# Nanobody edits against a RelE/ParE family toxin

The nanobody covers a helical face of the toxin, a neighbouring loop and the edge of a strand, a surface that mixes hydrophobic and charged side chains. The target is a type II toxin-antitoxin system RelE/ParE family toxin from Lactobacillales. Nothing here is measured: structures and binding effects alike are computational predictions.

Target sequence: MEKPEFEIFIRPNGHAEFLDFLGTLSQDDQDMVNGLIKAVEDVGMLHAIRKQWVKKLARNLYELRMSTDDTIQRVIYFHVAGPRYIITHGFTKKQEKTPRRQI

Starting nanobody: QLQLVESGGGLVQAGGSLRLSCTASGSNFDMGWFRQGPGKEREFVASIDWDDGETYYVDSVKGRFTISRDNAKNTLYLQMNSLKSEDTAVYYCAAIEVKGGLASLHWGKGTRVTVSS

Predicted structure:
């Protein structure tokens, strides 16, 4: 029932690692990443996990993983309280293998 | 390889109705609609699951828009009723495919809907 509300972690000086990550992507890839985030906001976390749009990595820690061209975009976020989730950062991996070290 | 072709956009007066269509070149992916209004970011509108047909809607369109799919024709529909000026946007058909634990989001080219007062 409760829809997630995603927020971006912003440092006191206004800097946001997730926005830096988005800036490394083409506009089409930014639209794909943001589009999936918005889909998750509207269908809910339980549904998104069931459909494998999102992966639970650990208690209160989640990853949105998506294929864009020949690369993988990974967006890390965690649950704060109630509907609130905070996106900390994202990173790009060339397709084929999942790098566990970056989690 | 996955291709999405939208149609059915146009000019309509407030309070009117319009039906959008999207033909897909594949199957077994969740489908939906996003829209982008002038000067706004693209927003989710509605989706339908390929496996059980469960539907989801953004709150602003609930009760006015109906998403449906004809699996035999590989065609997605959005019936838009009681249209308002804030519904003016380019509407994008979208598909989400999951392979090996990786999601891929695919967009159509969009179809323009203009709601005049």
């Amino acid at each position: 029932m409760e829809k997630p509300e995603f927020e971006i972690f912003i440092r006191p000086n206004g800097h946001a690692e997730f926005l830096d990550f988005l800036g490394t992507l083409s506009q089409d890839d930014q639209d794909m990443v943001n589009g999936l985030i918005k889909a998750v906001e509207d269908v809910g976390m339980l549904h998104a996990i069931r459909k494998q749009w999102v992966k639970k990595l650990a208690r209160n820690l989640y990853e949105l993983r998506m294929s864009t061209d020949d690369t993988i975009q990974r967006v890390i976020y965690f649950h704060v309280a109630g509907p609130r989730y905070i996106i900390t950062h994202g990173f790009t991996k060339k397709q084929e293998k999942t790098p566990r070290r970056q989690i | 390889q996955l291709q999405l072709v939208e149609s059915g956009g146009g000019l309509v007066q407030a309070g009117g109705s319009l039906r959008l269509s999207c033909t897909a070149s594949g199957s077994n992916f969740d489908m939906g609609w996003f829209r982008q209004g002038p000067g706004k970011e693209r927003e989710f509108v509605a989706s339908i699951d390929w496996d059980d047909g469960e539907t989801y809607y953004v709150d602003s369109v609930k009760g006015r828009f109906t998403i449906s799919r004809d699996n035999a024709k590989n065609t997605l529909y959005l019936q838009m009723n009681s249209l308002k000026s804030e519904d003016t946007a380019v509407y994008y058909c979208a598909a989400i495919e999951v392979k090996g634990g990786l999601a891929s989001l695919h967009w159509g080219k969009g179809t323009r809907v203009t709601v005049s007062s």

Numbering runs sequentially along each chain, not by an antibody scheme. Each mutant is made from, and compared with, the incumbent, meaning the best design so far.

## 1. D49->S + L105->I

Versus the starting design, the D49->S + L105->I mutant is probably the weaker binder. Binder position 49 trades a hydrogen bond to target H47 for one to K51, and I105 adds packing on target M32 and L36. Elsewhere, binder F44 leaves target A39 and binder D59 loses its salt bridge to target K3, losses that may outweigh the gains. Neither edit is kept.

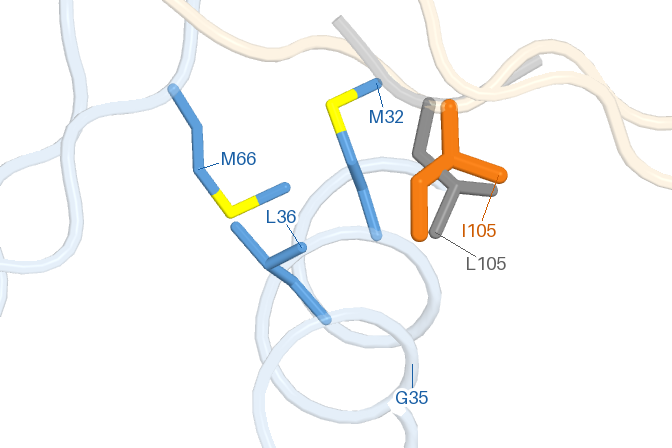
L105->I near target M32, G35 and L36, with the old side chain gray, the new one orange and target residues blue. Dashes in these pictures mark polar contacts in a single prediction; some don't hold up in repeat predictions, and the text doesn't count them.

## 2. D49->W + D52->Y + A103->L

Adding D49->W + D52->Y + A103->L should make binding much weaker. Bulky side chains replace the aspartates that engage target H47 and R50, and the alanine whose backbone pairs with target R65 and S67. The mutant cannot be placed reliably, so the cause stays open. The incumbent stands.

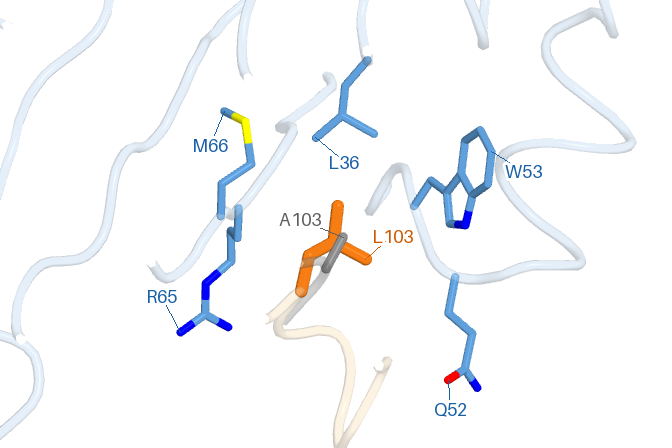
A103->L among target L36, W53, R65 and M66.

## 3. S104->T

For binding the target, S104->T presumably makes the nanobody inferior to the incumbent. The serine only grazes target S67, and the mutant's pose is uncertain, so contacts do not explain the cost of an added methyl group. Serine stays.

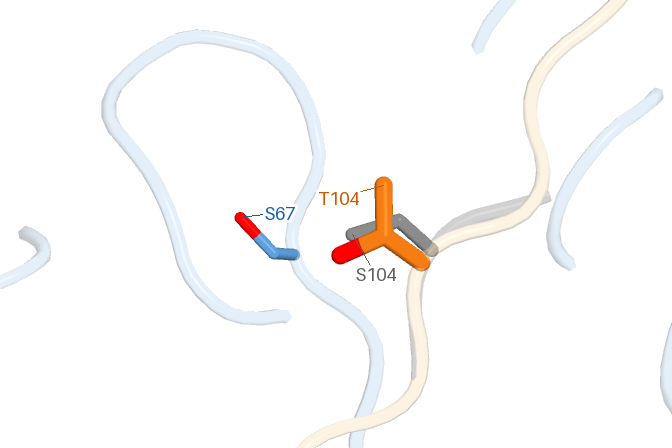
S104->T beside target S67.

## 4. Y56->N + V98->N

The Y56->N + V98->N mutant is probably a far weaker binder than the incumbent. Binder Y56 lies against target V43 and H47 and hydrogen-bonds to the latter, while binder V98 rests on target Q52. Small polar amides may be unable to replace that packing, though no dependable pose emerges. Both edits are dropped.

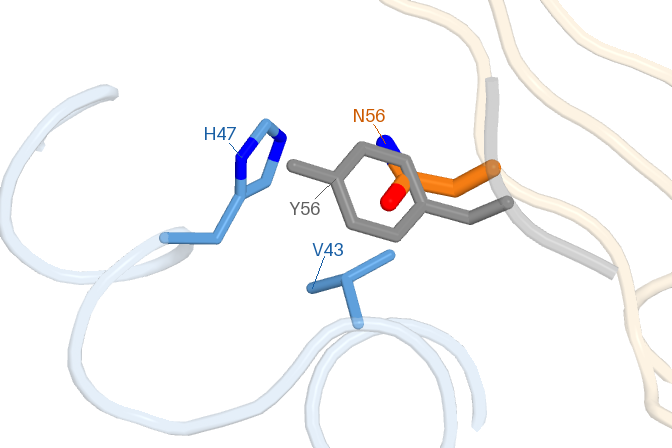
Y56->N next to target V43 and H47.

## 5. A103->V

Adding A103->V should make binding tighter. Valine keeps the backbone hydrogen bonds to target R65 and S67 and now reaches target L36 and W53. Binder L105 also picks up target M32. The extra methyl groups apparently fill hydrophobic space that alanine leaves empty. This mutant becomes the incumbent.

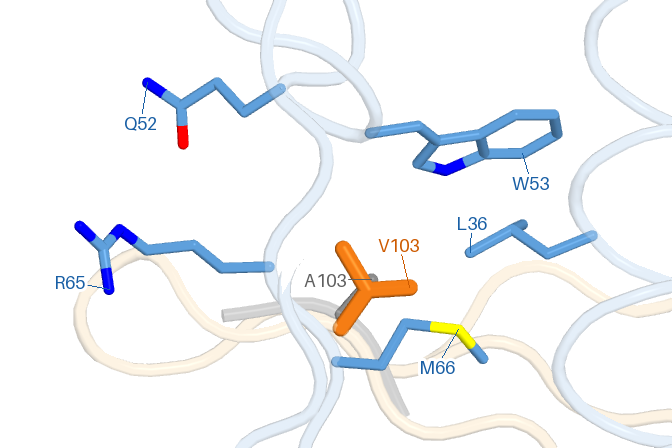
A103->V with target L36, W53 and R65.

## 6. D51->K + E54->Q + V98->D

D51->K + E54->Q + V98->D presumably leaves the binder far inferior to the incumbent. Binder D51 forms a salt bridge with target K51, so reversing its charge invites repulsion. Position 98 takes on a charge where valine packs against target Q52, while binder E54 has no lasting contact to lose. Without a trustworthy pose these effects are conjecture, and no edit is kept.

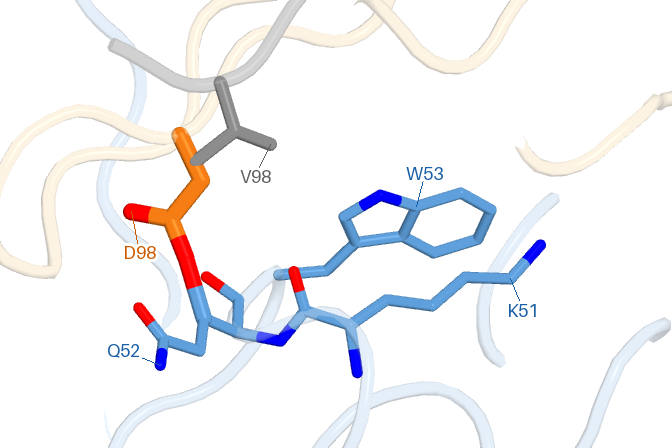
V98->D near target K51, Q52 and W53.

## 7. I96->L

Versus the incumbent, the I96->L mutant is probably the weaker binder. Both isomers pack against target W53, so the contacts offer no explanation. Isoleucine stays.

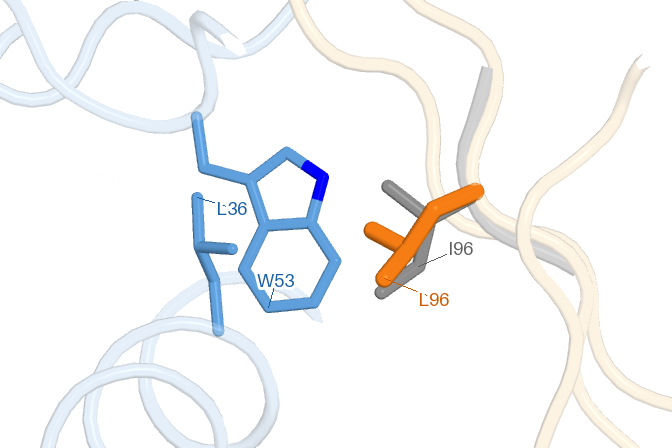
I96->L beside target L36 and W53.

## 8. Y56->F + V103->L

Adding Y56->F + V103->L should weaken binding greatly. Binder F56 still covers target V43 and H47 but lacks the hydroxyl that bonds to H47. Binder L103 retains valine's contacts and adds target M66, and binder E54 gains a salt bridge to target R50. The lost hydrogen bond or crowding by leucine could be responsible, but neither edit is isolated. Both are discarded.

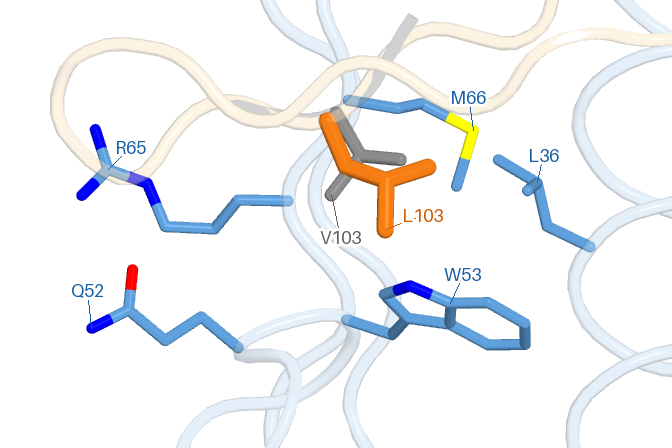
V103->L among target L36, W53 and M66.

## 9. D49->Y + Y56->W

In binding terms, D49->Y + Y56->W presumably puts the nanobody far behind the incumbent. There, binder D49 forms a salt bridge with target R50 and touches K51, while binder Y56 sits on target V43 and H47. Larger rings may overfill this patch, but the mutant has no reliable pose to show it. The incumbent is unchanged.

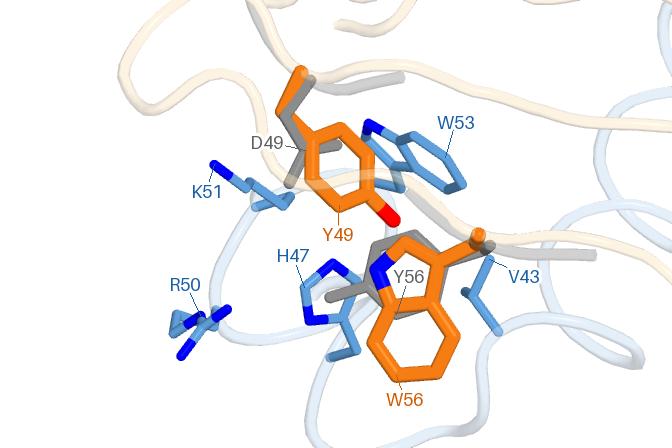
D49->Y + Y56->W facing target V43, H47, R50 and K51.

## 10. S104->T

Made now alongside V103, the S104->T mutant is probably about as good a binder as the incumbent. Serine here hydrogen-bonds to the backbone of target S67, whereas threonine only brushes that residue, which suggests the bond adds little in this setting. Serine is retained.

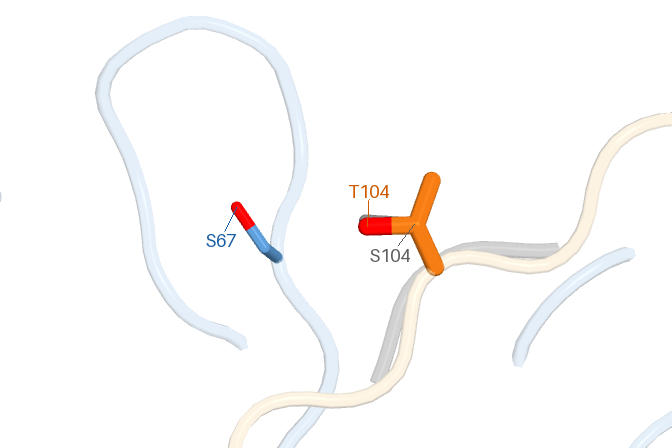
S104->T next to target S67.

## 11. Y56->F + I96->Y + L102->Y

Adding Y56->F + I96->Y + L102->Y should tighten binding. Binder Y96 spans target L36, A39 and W53, where isoleucine meets only W53. Binder Y102 stays on target R65 and Q73 and exchanges S67 for M66, which binder V103 now touches too. Binder F56 again gives up the hydrogen bond to target H47.

Elsewhere, binder E54 gains a salt bridge to target R50, while binder D30 and L105 let go of target W53 and M32, respectively. Broader aromatic packing plausibly outweighs the losses, though no single edit can be credited. All three enter the new incumbent.

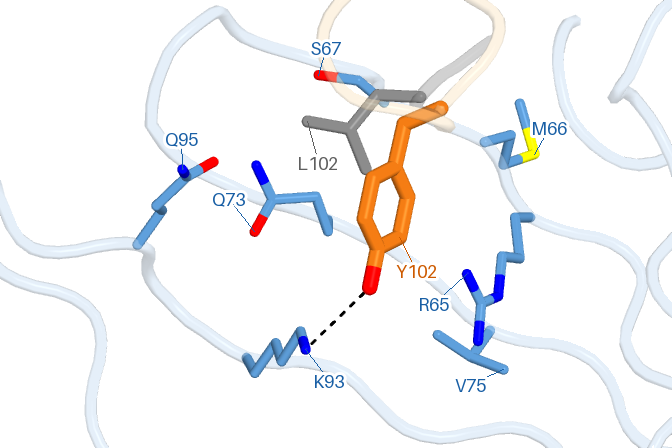
L102->Y against target R65, M66, S67 and Q73.

## 12. D49->S + W50->D

D49->S + W50->D presumably makes the binder superior to the incumbent. Binder W50 has no steady partner, but D50 forms a salt bridge with target K51. Binder S49 hydrogen-bonds to the same lysine, giving up aspartate's links to target H47 and R50. Binder G101 and L105 gain contacts with target R65 and M32, and the salt bridge from binder E54 lapses.

Moving the acid along by one position seems to suit this basic patch. D49->S also appears in the rejected mutant 1, so its value may depend on the accompanying edits. The pair is carried forward.

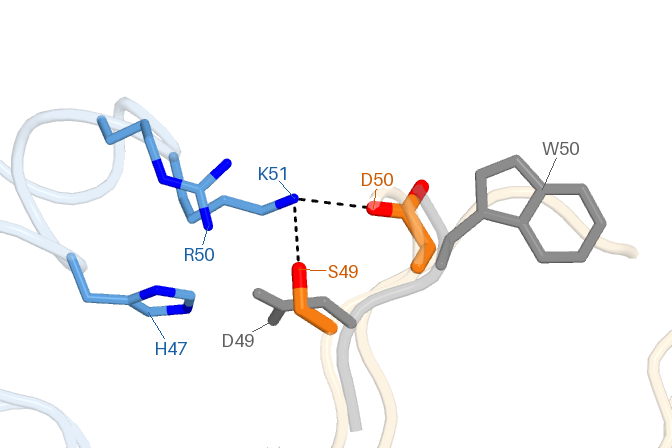
D49->S + W50->D near target H47, R50 and K51.

## 13. V103->K

Versus the incumbent, the V103->K mutant is probably much the weaker binder. Valine nestles among target L36, W53 and M66. Lysine would bring a long, charged chain into that hydrophobic pocket, a likely reason why no convincing pose is found. Valine stays.

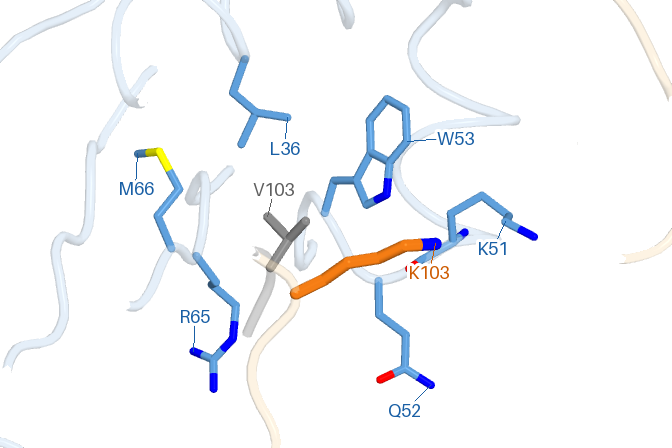
V103->K laid onto the earlier design's pose, among target L36, W53 and M66.

## 14. D50->E + F56->L

Adding D50->E + F56->L should make binding far weaker. Glutamate keeps the charge but loses the salt bridge to target K51, and binder D51 loses its own bridges to target R50 and K51. Binder L56 still touches target V43 and H47, while binder F44 leaves target K38. The longer acid may upset the charge network, although losing the ring could matter too. Neither edit is kept.

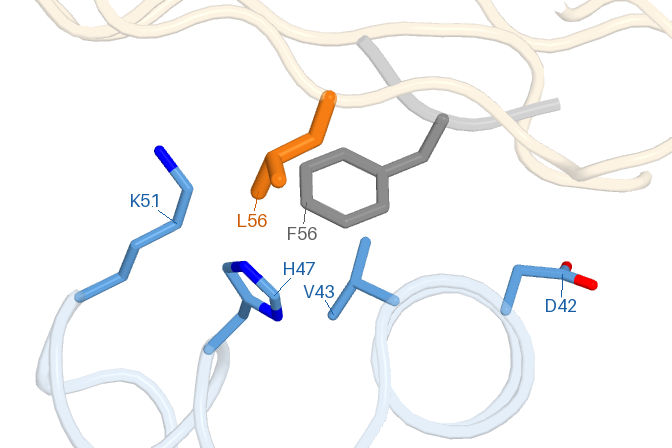
F56->L beside target V43 and H47.

## 15. D30->W + S47->I + D52->M

D30->W + S47->I + D52->M presumably makes the binder greatly inferior to the incumbent. The edits remove the acids paired with target K51 and R50, along with a hydrogen bond to target H47, and enlarge a serine that scarcely reaches target V43. Lost charge pairing is a reasonable guess, as the pose is unresolved. The incumbent holds.

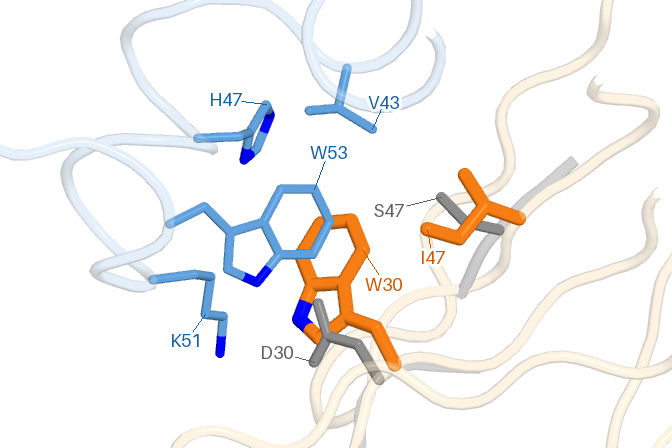
D30->W + S47->I with target V43, H47, K51 and W53.

## 16. V98->Y + L105->I

The V98->Y + L105->I mutant probably binds far more weakly than the incumbent. Binder position 98 moves from target Q52 to packing and hydrogen-bonding with W53. Binder position 105 keeps target M32 but swaps G35 for L36. These exchanges do not clearly account for so large a drop. Both edits are dropped.

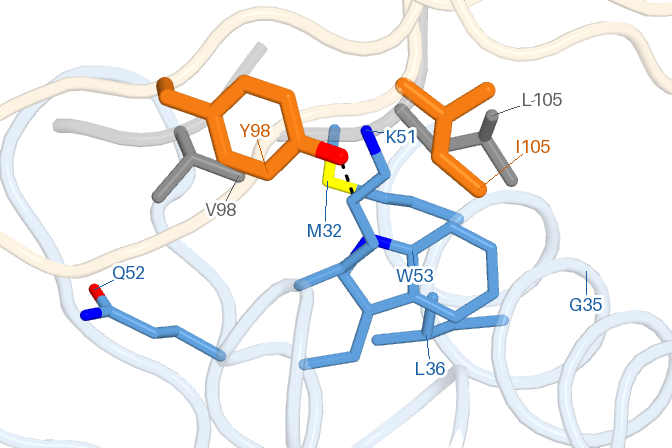
V98->Y + L105->I near target M32, G35, L36, Q52 and W53.

## 17. V103->A

Introducing V103->A should make binding much weaker. Alanine preserves the backbone pairing and touches target W53, but falls short of L36 and M66. Binder G101 also loses its hydrogen bond to target R65. This single reversal supports the idea that filling the pocket matters, and valine is kept.

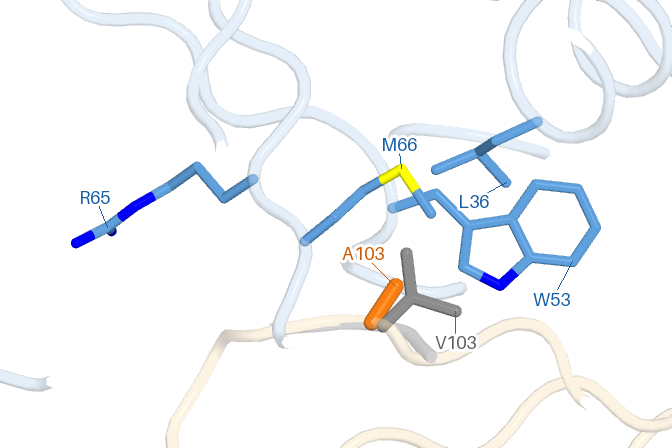
V103->A among target L36, W53, R65 and M66.

## 18. S49->D + Y96->I + Y102->F

For binding the target, S49->D + Y96->I + Y102->F presumably leaves the nanobody far inferior to the incumbent. Binder D49 regains target H47 and R50, but I96 misses target A39 and F102 lacks tyrosine's hydrogen bond to target R65. Binder F44, G101 and V103 also lose contact with target V43, R65 and M66, respectively. The cost may be shared among the edits, and none is kept.

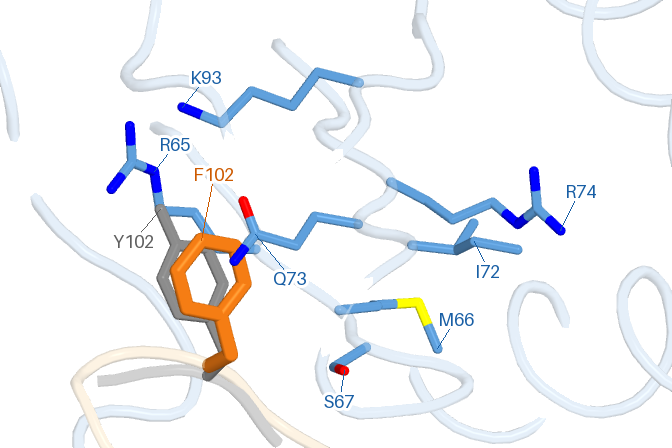
Y102->F against target R65, M66, S67, I72 and Q73.

## The best design and what the target wants

The best design is mutant 12, which carries D49->S + W50->D + Y56->F + I96->Y + L102->Y + A103->V. It is predicted to bind far better than the start, with a confidently modelled interface.

Final sequence: QLQLVESGGGLVQAGGSLRLSCTASGSNFDMGWFRQGPGKEREFVASISDDDGETFYVDSVKGRFTISRDNAKNTLYLQMNSLKSEDTAVYYCAAYEVKGGYVSLHWGKGTRVTVSS

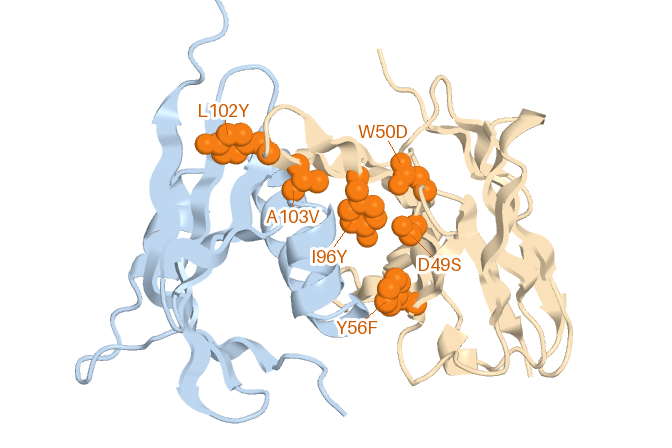
The final complex, with the target pale blue, the binder pale orange and side chains that differ from the start as orange spheres.

The clearest preference is at binder position 103, whose backbone pairs with target R65 and S67 and whose side chain faces target L36, W53 and M66. The predictions favor valine over alanine or lysine, and both mutants containing leucine fare badly. Nearby they favor binder Y96 and Y102, with F56 over target V43 and H47, although these are supported only as a group.

Opposite target R50 and K51, the predictions favor short acids at binder positions 30, 50, 51 and 52, with serine at 49. Combinations that put bulky residues, a positive charge or a longer acid into this cluster are disfavored, as are those with asparagine, leucine or tryptophan at 56. No mutant altering binder V98, S104 or L105 is predicted to bind better, so the predictions favor leaving those residues alone.